Student: The target is an ArnR1-like winged helix-turn-helix domain-containing protein from a marine sediment metagenome: MRDYLEHRSVENLVWHYQDALIRIKEGENATDLLPARVRRRLISLGIIRLGVGSPRSFVLTKKGREILAEETKDRIPGGPSPR

The starting antibody Fv, numbered sequentially along each chain, is: VH: EVKLEESGGGLVQPGGSMKLSCAASGFTFSSYAFNWVRQSPEKGLEWVAEIDSKKYNSAIYYAESVKERFTILRDDSKSSVYLQMNSLRAEDTGIYYCSRIPPGGYGIKPGDEEVWGAGTTVTVSS VL: DIQMTQSPTSLSASVGETVTITCRTSENKFAAITWYQQKQGKSPQVLVYNADRLADGVPSRFSGSGSGTQYSLKINSLQPEDFGTYYCQHLTRTTSTFGGGTKLEIK

A model of the two together, with the target as the first chain:
């Protein structure tokens, strides 16, 4: 059976991983926050790409930041996780 | 004030050796990785080497054109980065810059910006 | 081996015009892209990092874009102080490659 995540829209993937993506936006290492297959899919969808700093880690693209902002617009900053 | 100052350049014959230094001040040296980048009129900017912070085991990377001839080193106790250059060739001629590499992540925080020195000139000529 | 092609090599434009400089890579490595400005006699200065993030203190008339194998730097409403040479830089996990540069001259 195919992996459930392979069939989700980019918006649904961003929403599902929003807690991790917010932490990546704030500078945390994507390798520590996302499974490898999820990282590869988000890279292929153009949501994250390699960042300049050291160590090399993945950062949100402009597309990624825009979709994350739209999918989290009702989130209370610093509030409890939506789970 | 964040500052990088390169020194040690000069004239050297082909096949010779030279050691460049990059003295850093105004920031926590051990938190940063560093590059050497060189520039010539013929090739423009050309990356030479990178050394990571001690936290990442001071991992080292070289451009293929300098591998096995150049050695990048860091000495955190002296807040300095070095480039030992051996078997120098005419094509190694240029201005050598050191730069600090900001910590990784989405946005570069204030005070963590990429900073370049003014450079030191290396001339490899007979 | 990643090849970087920066175009144009030189560009002549008038104050107030909009210009675009392009870097192409031979492979899609999902690499980090930095754009630099270098004025004569000075070391390079970062304009744009991570392809599309403006460095602190850089005027908003500069912008970066692109994905995959093609990246661009755009300068809207060109000013006299924008004269100089522009470089893109492509970073992978283990390597860095600069484009050949674009010399921007005022007509």
């Amino acid at each position: 059976m195919r992996d459930y995540l392979e069939h989700r829209s980019v918006e649904n993937l961003v929403w599902h991983y929003q807690d991790a993506l917010i932490r990546i936006k704030e500078g945390e290492n994507a390798t520590d926050l996302l499974p490898a297959r999820v990282r590869r899919r988000l890279i292929s969808l153009g949501i994250i790409r390699l960042g300049v700093g050291s160590p090399r880690s993945f950062v949100l693209t402009k597309k990624g930041r825009e979709i994350l902002a739209e999918e989290t617009k009702d989130r209370i900053p610093g509030g409890p996780s939506p789970r | 004030e964040v500052k990088l100052e390169e020194s040690g350049g000069g004239l050297v014959q082909p096949g010779g050796s030279m050691k460049l230094s990059c003295a850093a001040s105004g920031f926590t040296f051990s938190s940063y990785a560093f590059n050497w980048v060189r520039q010539s009129p013929e090739k423009g900017l050309e990356w030479v080497a990178e050394i990571d912070s001690k936290k990442y085991n001071s991992a080292i990377y070289y451009a293929e054109s300098v591998k096995e001839r150049f050695t990048i080193l860091r000495d955190d106790s002296k807040s300095s980065v070095y480039l030992q250059m051996n078997s120098l060739r005419a094509e190694d001629t240029g201005i050598y810059y050191c730069s600090r590499i900001p910590p990784g992540g989405y946005g570069i925080k204030p005070g963590d910006e990429e900073v370049w020195g003014a450079g030191t000139t290396v001339t490899v000529s007979s | 081996d990643i090849q970087m092609t920066q175009s144009p090599t030189s560009l002549s434009a008038s104050v107030g015009e909009t210009v675009t400089i392009t870097c192409r890579t031979s492979e899609n490595k999902f690499a980090a892209i930095t754009w630099y400005q270098q004025k004569q006699g000075k070391s390079p200065q970062v304009l744009v990092y991570n392809a599309d993030r403006l460095a602190d203190g850089v005027p908003s008339r500069f912008s970066g874009s692109g994905s995959g194998t093609q990246y661009s730097l755009k300068i809207n409403s060109l000013q006299p102080e924008d004269f100089g040479t522009y470089y893109c830089q492509h970073l992978t996990r283990t390597t860095s490659t600069f484009g050949g540069g674009t010399k921007l001259e005022i007509k």

Tutor: Every structure here, and every gain, loss or lack of change in binding, is a computational estimate rather than a measurement.

Student: With H: and L: marking the antibody's heavy and light chains, and target residues unprefixed, tell me whether H:Y56D + L:T95L affects binding.

Tutor: It seems to: predicted binding weakens sharply. H:Y56 originally rests against P55, while L:T95 has no stable contact. The mutant cannot be placed reliably. Losing an aromatic ring beside proline may matter, but either replacement could be responsible.

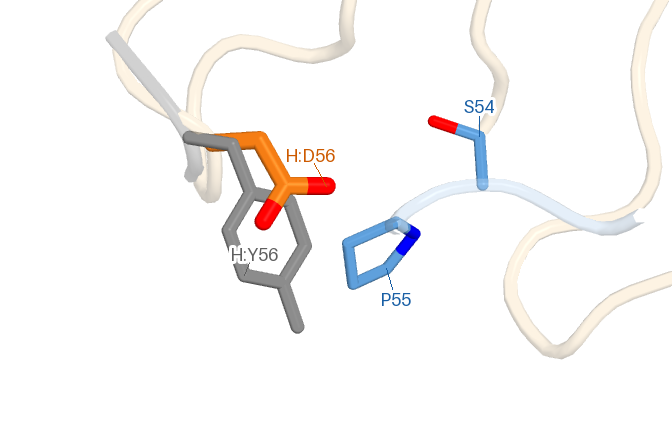
H:Y56D overlaid on the earlier pose near S54 and P55, with the old side chain gray, the new one orange and target residues blue. Here and below, any dashes link polar atoms that lie close in one sampled model; only those that persist from model to model count as bonds in the text.

Student: Characterise the effect of H:G104S + L:A32G.

Tutor: Neutral: predicted binding is about the same. H:S104 keeps the glycine's backbone hydrogen bond with S54 and adds contacts along G53 to P55. L:G32 trades alanine's packing against G51 and V52 for a backbone hydrogen bond with L50. Gains and losses may cancel, and the starting design remains the current lead.

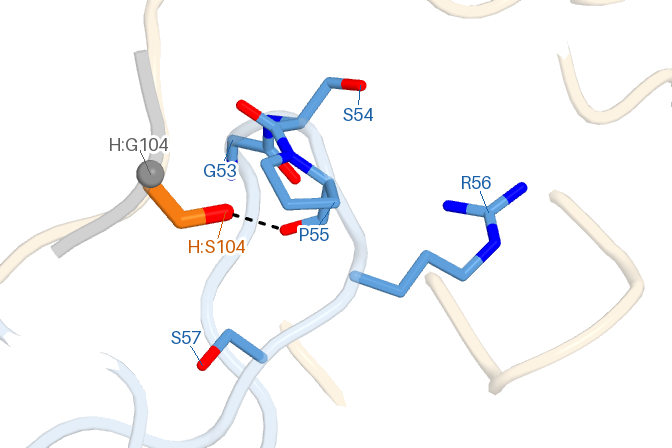
H:G104S beside target residues G53 to S57.

Student: Describe the predicted consequence of L:A32R + L:D52E.

Tutor: Decline, and a steep one. L:A32 fits against G51 and V52, and L:D52 forms salt bridges with R49 and R65. No dependable pose emerges afterwards. Arginine may crowd the target loop, or glutamate's extra length may misplace the charge.

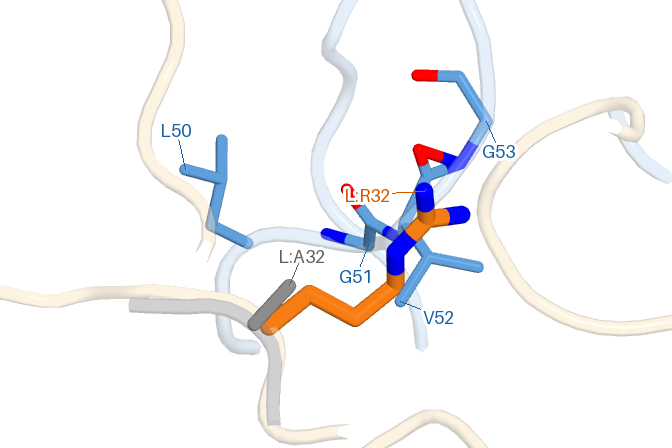
L:A32R overlaid on the earlier pose near L50 to G53.

Student: Does L:Y49R affect binding?

Tutor: It appears to: modelled binding weakens. The framework residue L:Y49 lies against V52, and with arginine the pose becomes uncertain. A flexible, charged side chain probably covers valine less well than an aromatic ring.

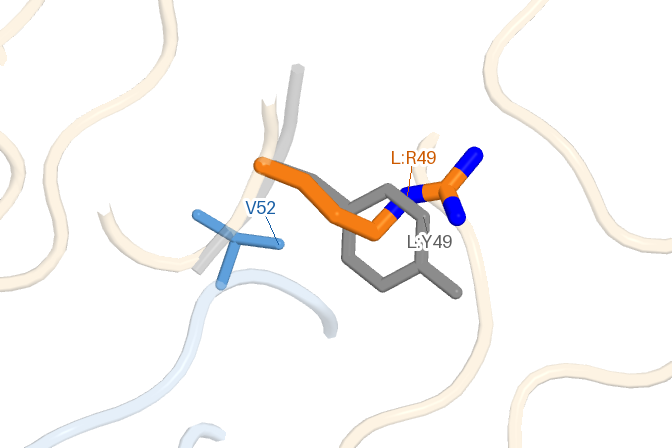
L:Y49R next to target V52.

Student: How would you characterise L:T92Y?

Tutor: Unfavourable: predicted binding suffers greatly. L:T92 hydrogen-bonds to R56 through its backbone, and the mutant has no trustworthy pose. Tyrosine could in principle keep that bond, so I suspect its bulk or a change in loop shape.

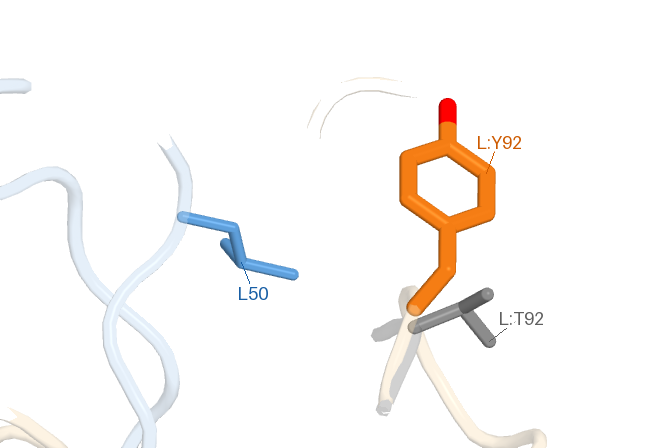
L:T92Y overlaid on the earlier pose near L50.

Student: Sum up the prediction for H:I101A + L:D52L.

Tutor: A large decline. H:I101 contacts G53 and S54, and alanine offers less surface there. Leucine at L:52 cannot form the salt bridges to R49 and R65. Either loss could explain why the model finds no convincing arrangement.

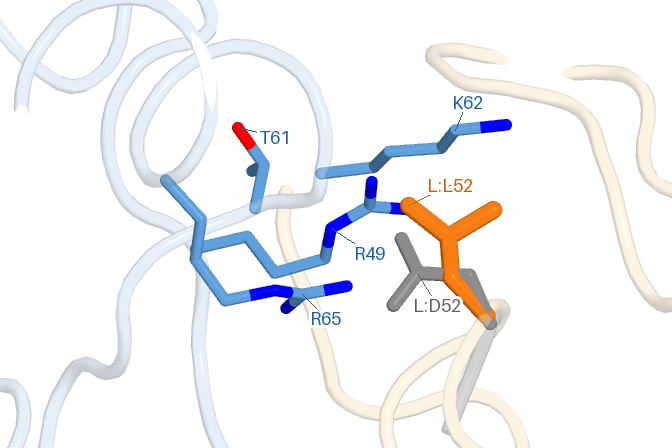
L:D52L overlaid on the earlier pose among R49, T61, K62 and R65.

Student: Tell me whether L:N50W + L:R93Y changes binding.

Tutor: It seems to: computed binding falls a long way. L:N50 nestles against G51, V52 and V59 and hydrogen-bonds to the V52 backbone, whereas L:R93 only grazes the target. The mutant's placement is unresolved. Tryptophan may be too large for that niche, though it isn't tested alone.

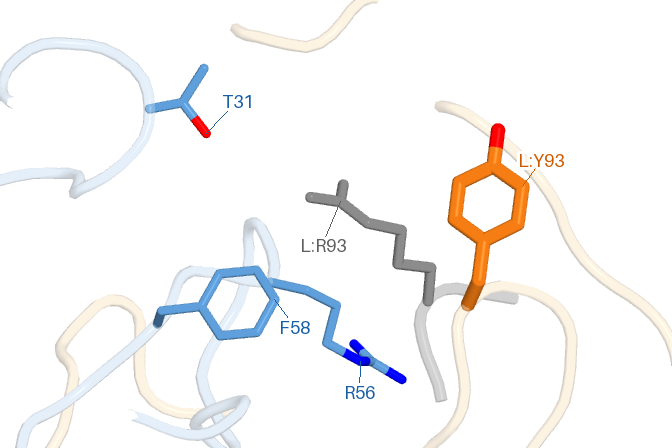
L:R93Y overlaid on the earlier pose near T31, R56 and F58.

Student: Characterise H:Y56E + H:G105T.

Tutor: Unfavourable: predicted binding drops, and the pose is unreliable. Again the ring over P55 is gone. H:G105 only brushes G27, S57 and V59, but threonine there could restrict the shape of CDR-H3.

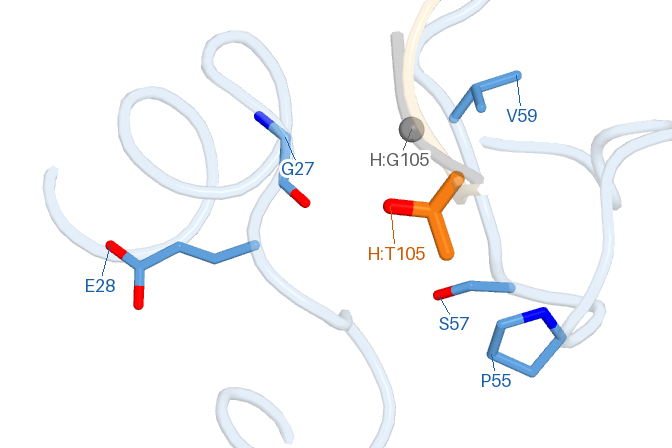
H:G105T near G27, E28, P55, S57 and V59.

Student: What is the predicted consequence of H:I101D + H:Y106I, briefly?

Tutor: A severe decline, with no clear docking position. Aspartate puts a charge where H:I101 meets G53 and S54. H:Y106 lies against K25 and R65 and hydrogen-bonds to R65, a bond isoleucine's side chain cannot make. This pair doesn't show which change matters.

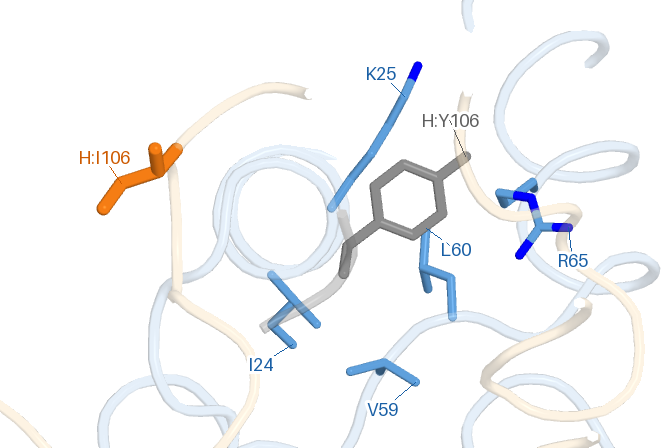
H:Y106I overlaid on the earlier pose near I24, K25, V59, L60 and R65.

Student: Does L:F30P alter binding?

Tutor: It seems to: predicted binding improves. Phenylalanine contacts I43, while proline meets F58 instead. Proline often pairs well with aromatic rings and may also stiffen CDR-L1, although the contacts alone don't establish the cause. This mutant becomes the current lead.

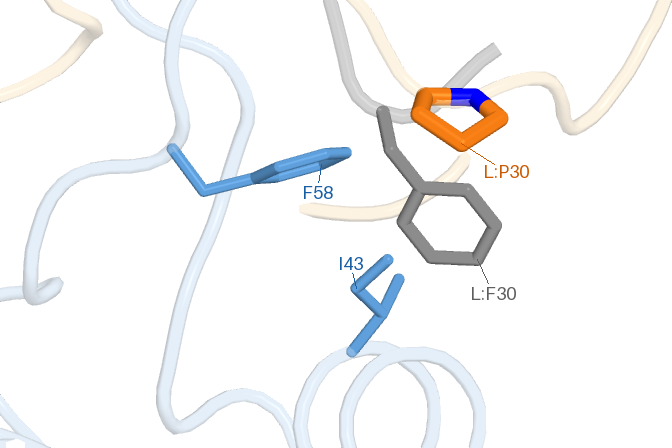
L:F30P with target I43 and F58.

Student: On that background, characterise H:Y56K + L:D52E.

Tutor: Unfavourable: predicted binding suffers badly, and no firm pose is found. Lysine removes the ring at P55. L:D52 here bonds to the K62 backbone as well as R49 and R65, an arrangement that may need aspartate's short reach.

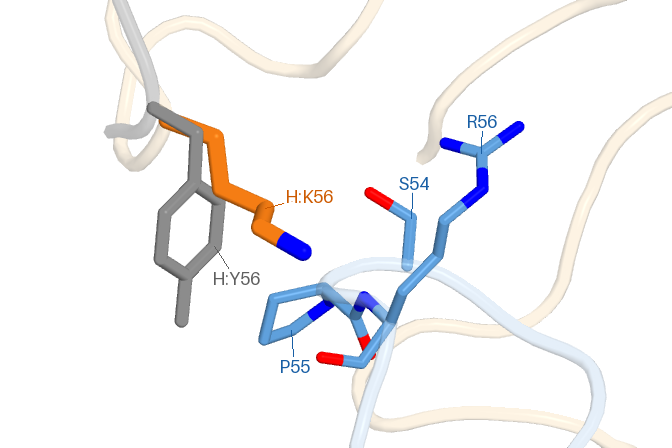
H:Y56K overlaid on the earlier pose near S54, P55 and R56.

Student: Give me a verdict on the modelled effect of H:G104H + H:Y106I.

Tutor: Improvement. H:H104 exchanges glycine's backbone bond with S54 for contact with G27 and a hydrogen bond to its backbone. H:I106 keeps the K25 contact and adds G27, while H:G105 gains a backbone bond with V52. CDR-H3 appears to reseat, and both replacements enter the current lead. H:Y106I also appeared in a much poorer mutant, so its partner replacement or the background evidently matters.

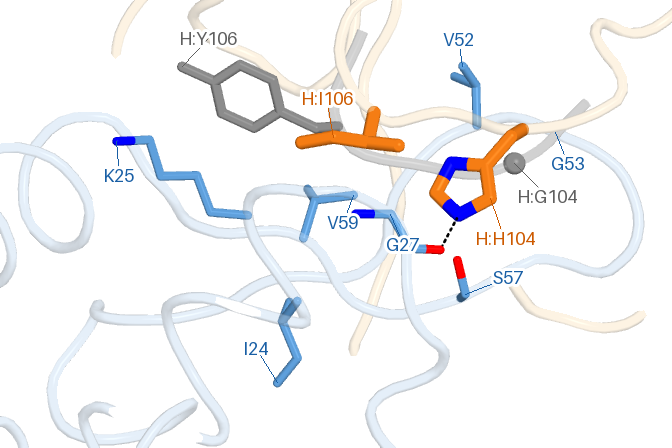
H:G104H + H:Y106I near I24, K25, G27, V52, G53, S57 and V59.

Student: Tell me whether H:P103L + L:P30K affects binding.

Tutor: Apparently so: predicted binding is far weaker, with no settled pose. Both prolines make only glancing contact, H:P103 with S54 and P55, and L:P30 with L50 and F58. Such light contacts explain little, but the prolines may hold their loops in shape.

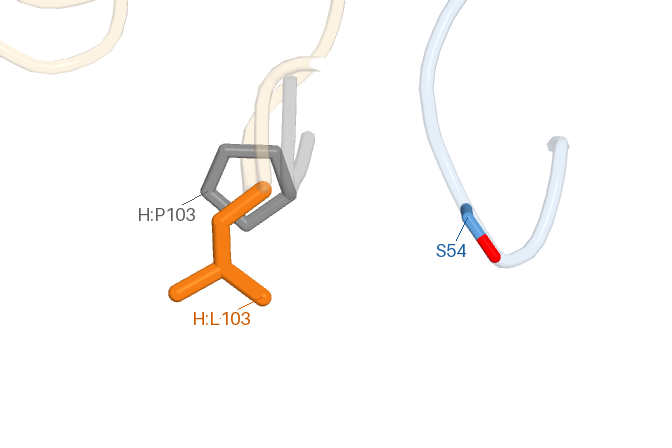
H:P103L overlaid on the earlier pose near S54.

Student: Characterise the effect of L:A32L + L:D52G.

Tutor: Strongly unfavourable in the model, which cannot position the mutant with confidence. Leucine may overfill alanine's space at G51 and V52, while glycine removes the carboxylate serving R49, R65 and K62.

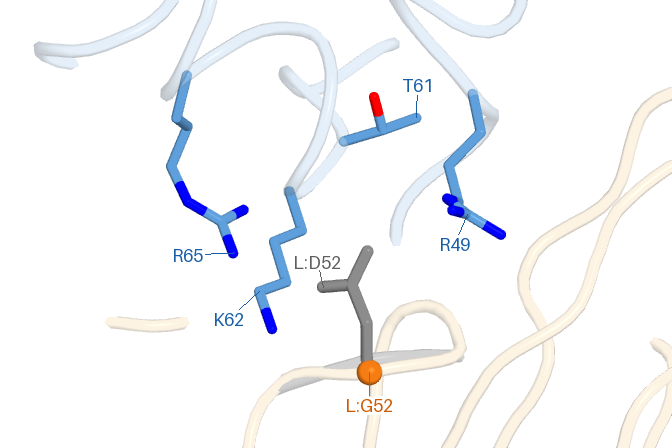
L:D52G overlaid on the earlier pose among R49, T61, K62 and R65.

Student: And the predicted consequence of H:E50Q + L:N50A, in short?

Tutor: A large decline. H:Q50 hydrogen-bonds to S54 and R56 but loses glutamate's salt bridge with R56. L:A50 loses the bond to the V52 backbone and only skims that residue. H:H104 gains contacts with S54 and P55, but L:A32 leaves G51 and V52, and H:I106 leaves G27. The new contacts apparently don't compensate.

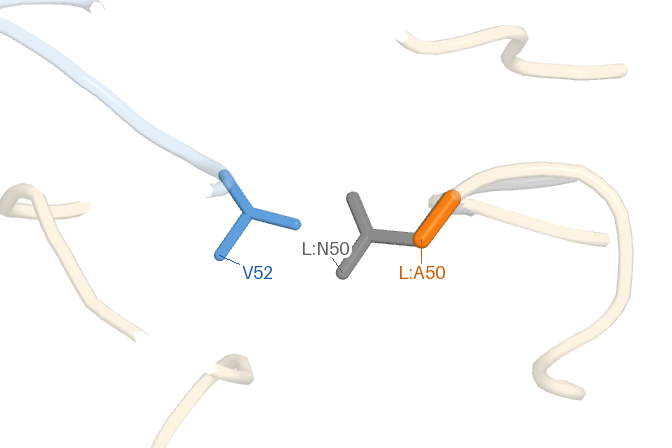
L:N50A near V52, with the old binder overlaid on the new pose.

Student: Does H:D52Y + H:I106Y change binding?

Tutor: It seems to: predicted binding improves, and both replacements are kept. H:Y52 swaps aspartate's hydrogen bond to S54 for packing against S54 and P55, plausibly giving that proline another aromatic partner. The restored H:Y106 meets E26 and G27, where isoleucine met K25 and G27. Their separate contributions are unknown.

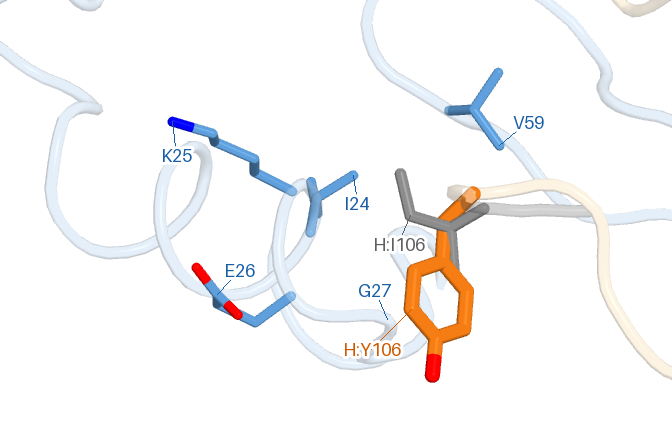
H:I106Y near I24, K25, E26, G27 and V59.

Student: Which design is best overall?

Tutor: That last mutant, which carries H:D52Y + H:G104H + L:F30P relative to the start. It is predicted to bind far better, with a confidently modelled interface: VH: EVKLEESGGGLVQPGGSMKLSCAASGFTFSSYAFNWVRQSPEKGLEWVAEIYSKKYNSAIYYAESVKERFTILRDDSKSSVYLQMNSLRAEDTGIYYCSRIPPHGYGIKPGDEEVWGAGTTVTVSS VL: DIQMTQSPTSLSASVGETVTITCRTSENKPAAITWYQQKQGKSPQVLVYNADRLADGVPSRFSGSGSGTQYSLKINSLQPEDFGTYYCQHLTRTTSTFGGGTKLEIK

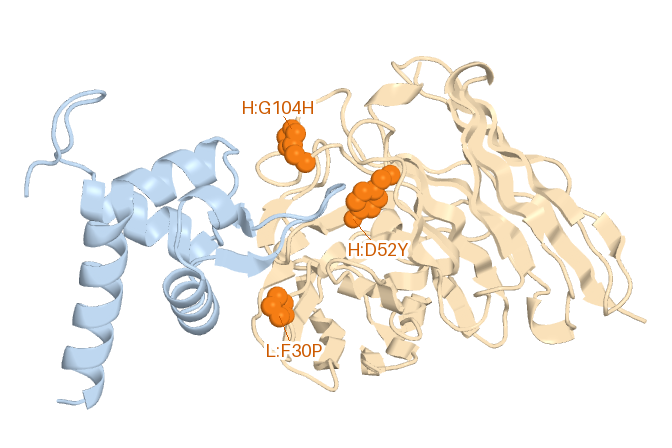
The final complex, with the target pale blue, the binder pale orange and side chains that differ from the start as orange spheres.

Student: What does this target want from a binder?

Tutor: The predictions favour a close fit around its G51 to R56 loop. That means aromatics at H:52 and H:56 against P55, tyrosine at L:49 against V52, isoleucine at H:101 against G53, and a small residue at L:32. L:N50 and the backbones of H:P102 and H:G105 hydrogen-bond to the loop's main chain.

They also favour acids facing the target's arginines: H:E50 for R56, and L:D52 for R49 and R65. At the edges, they support proline at L:30 and, in combination, histidine at H:104 with tyrosine or isoleucine at H:106.

The clearest things to avoid are arginine at L:49 and tyrosine at L:92. Changing either acid, putting a charge at H:56, or adding bulk at L:32 or L:50 also accompanies poorer predictions, though that evidence comes only from paired replacements.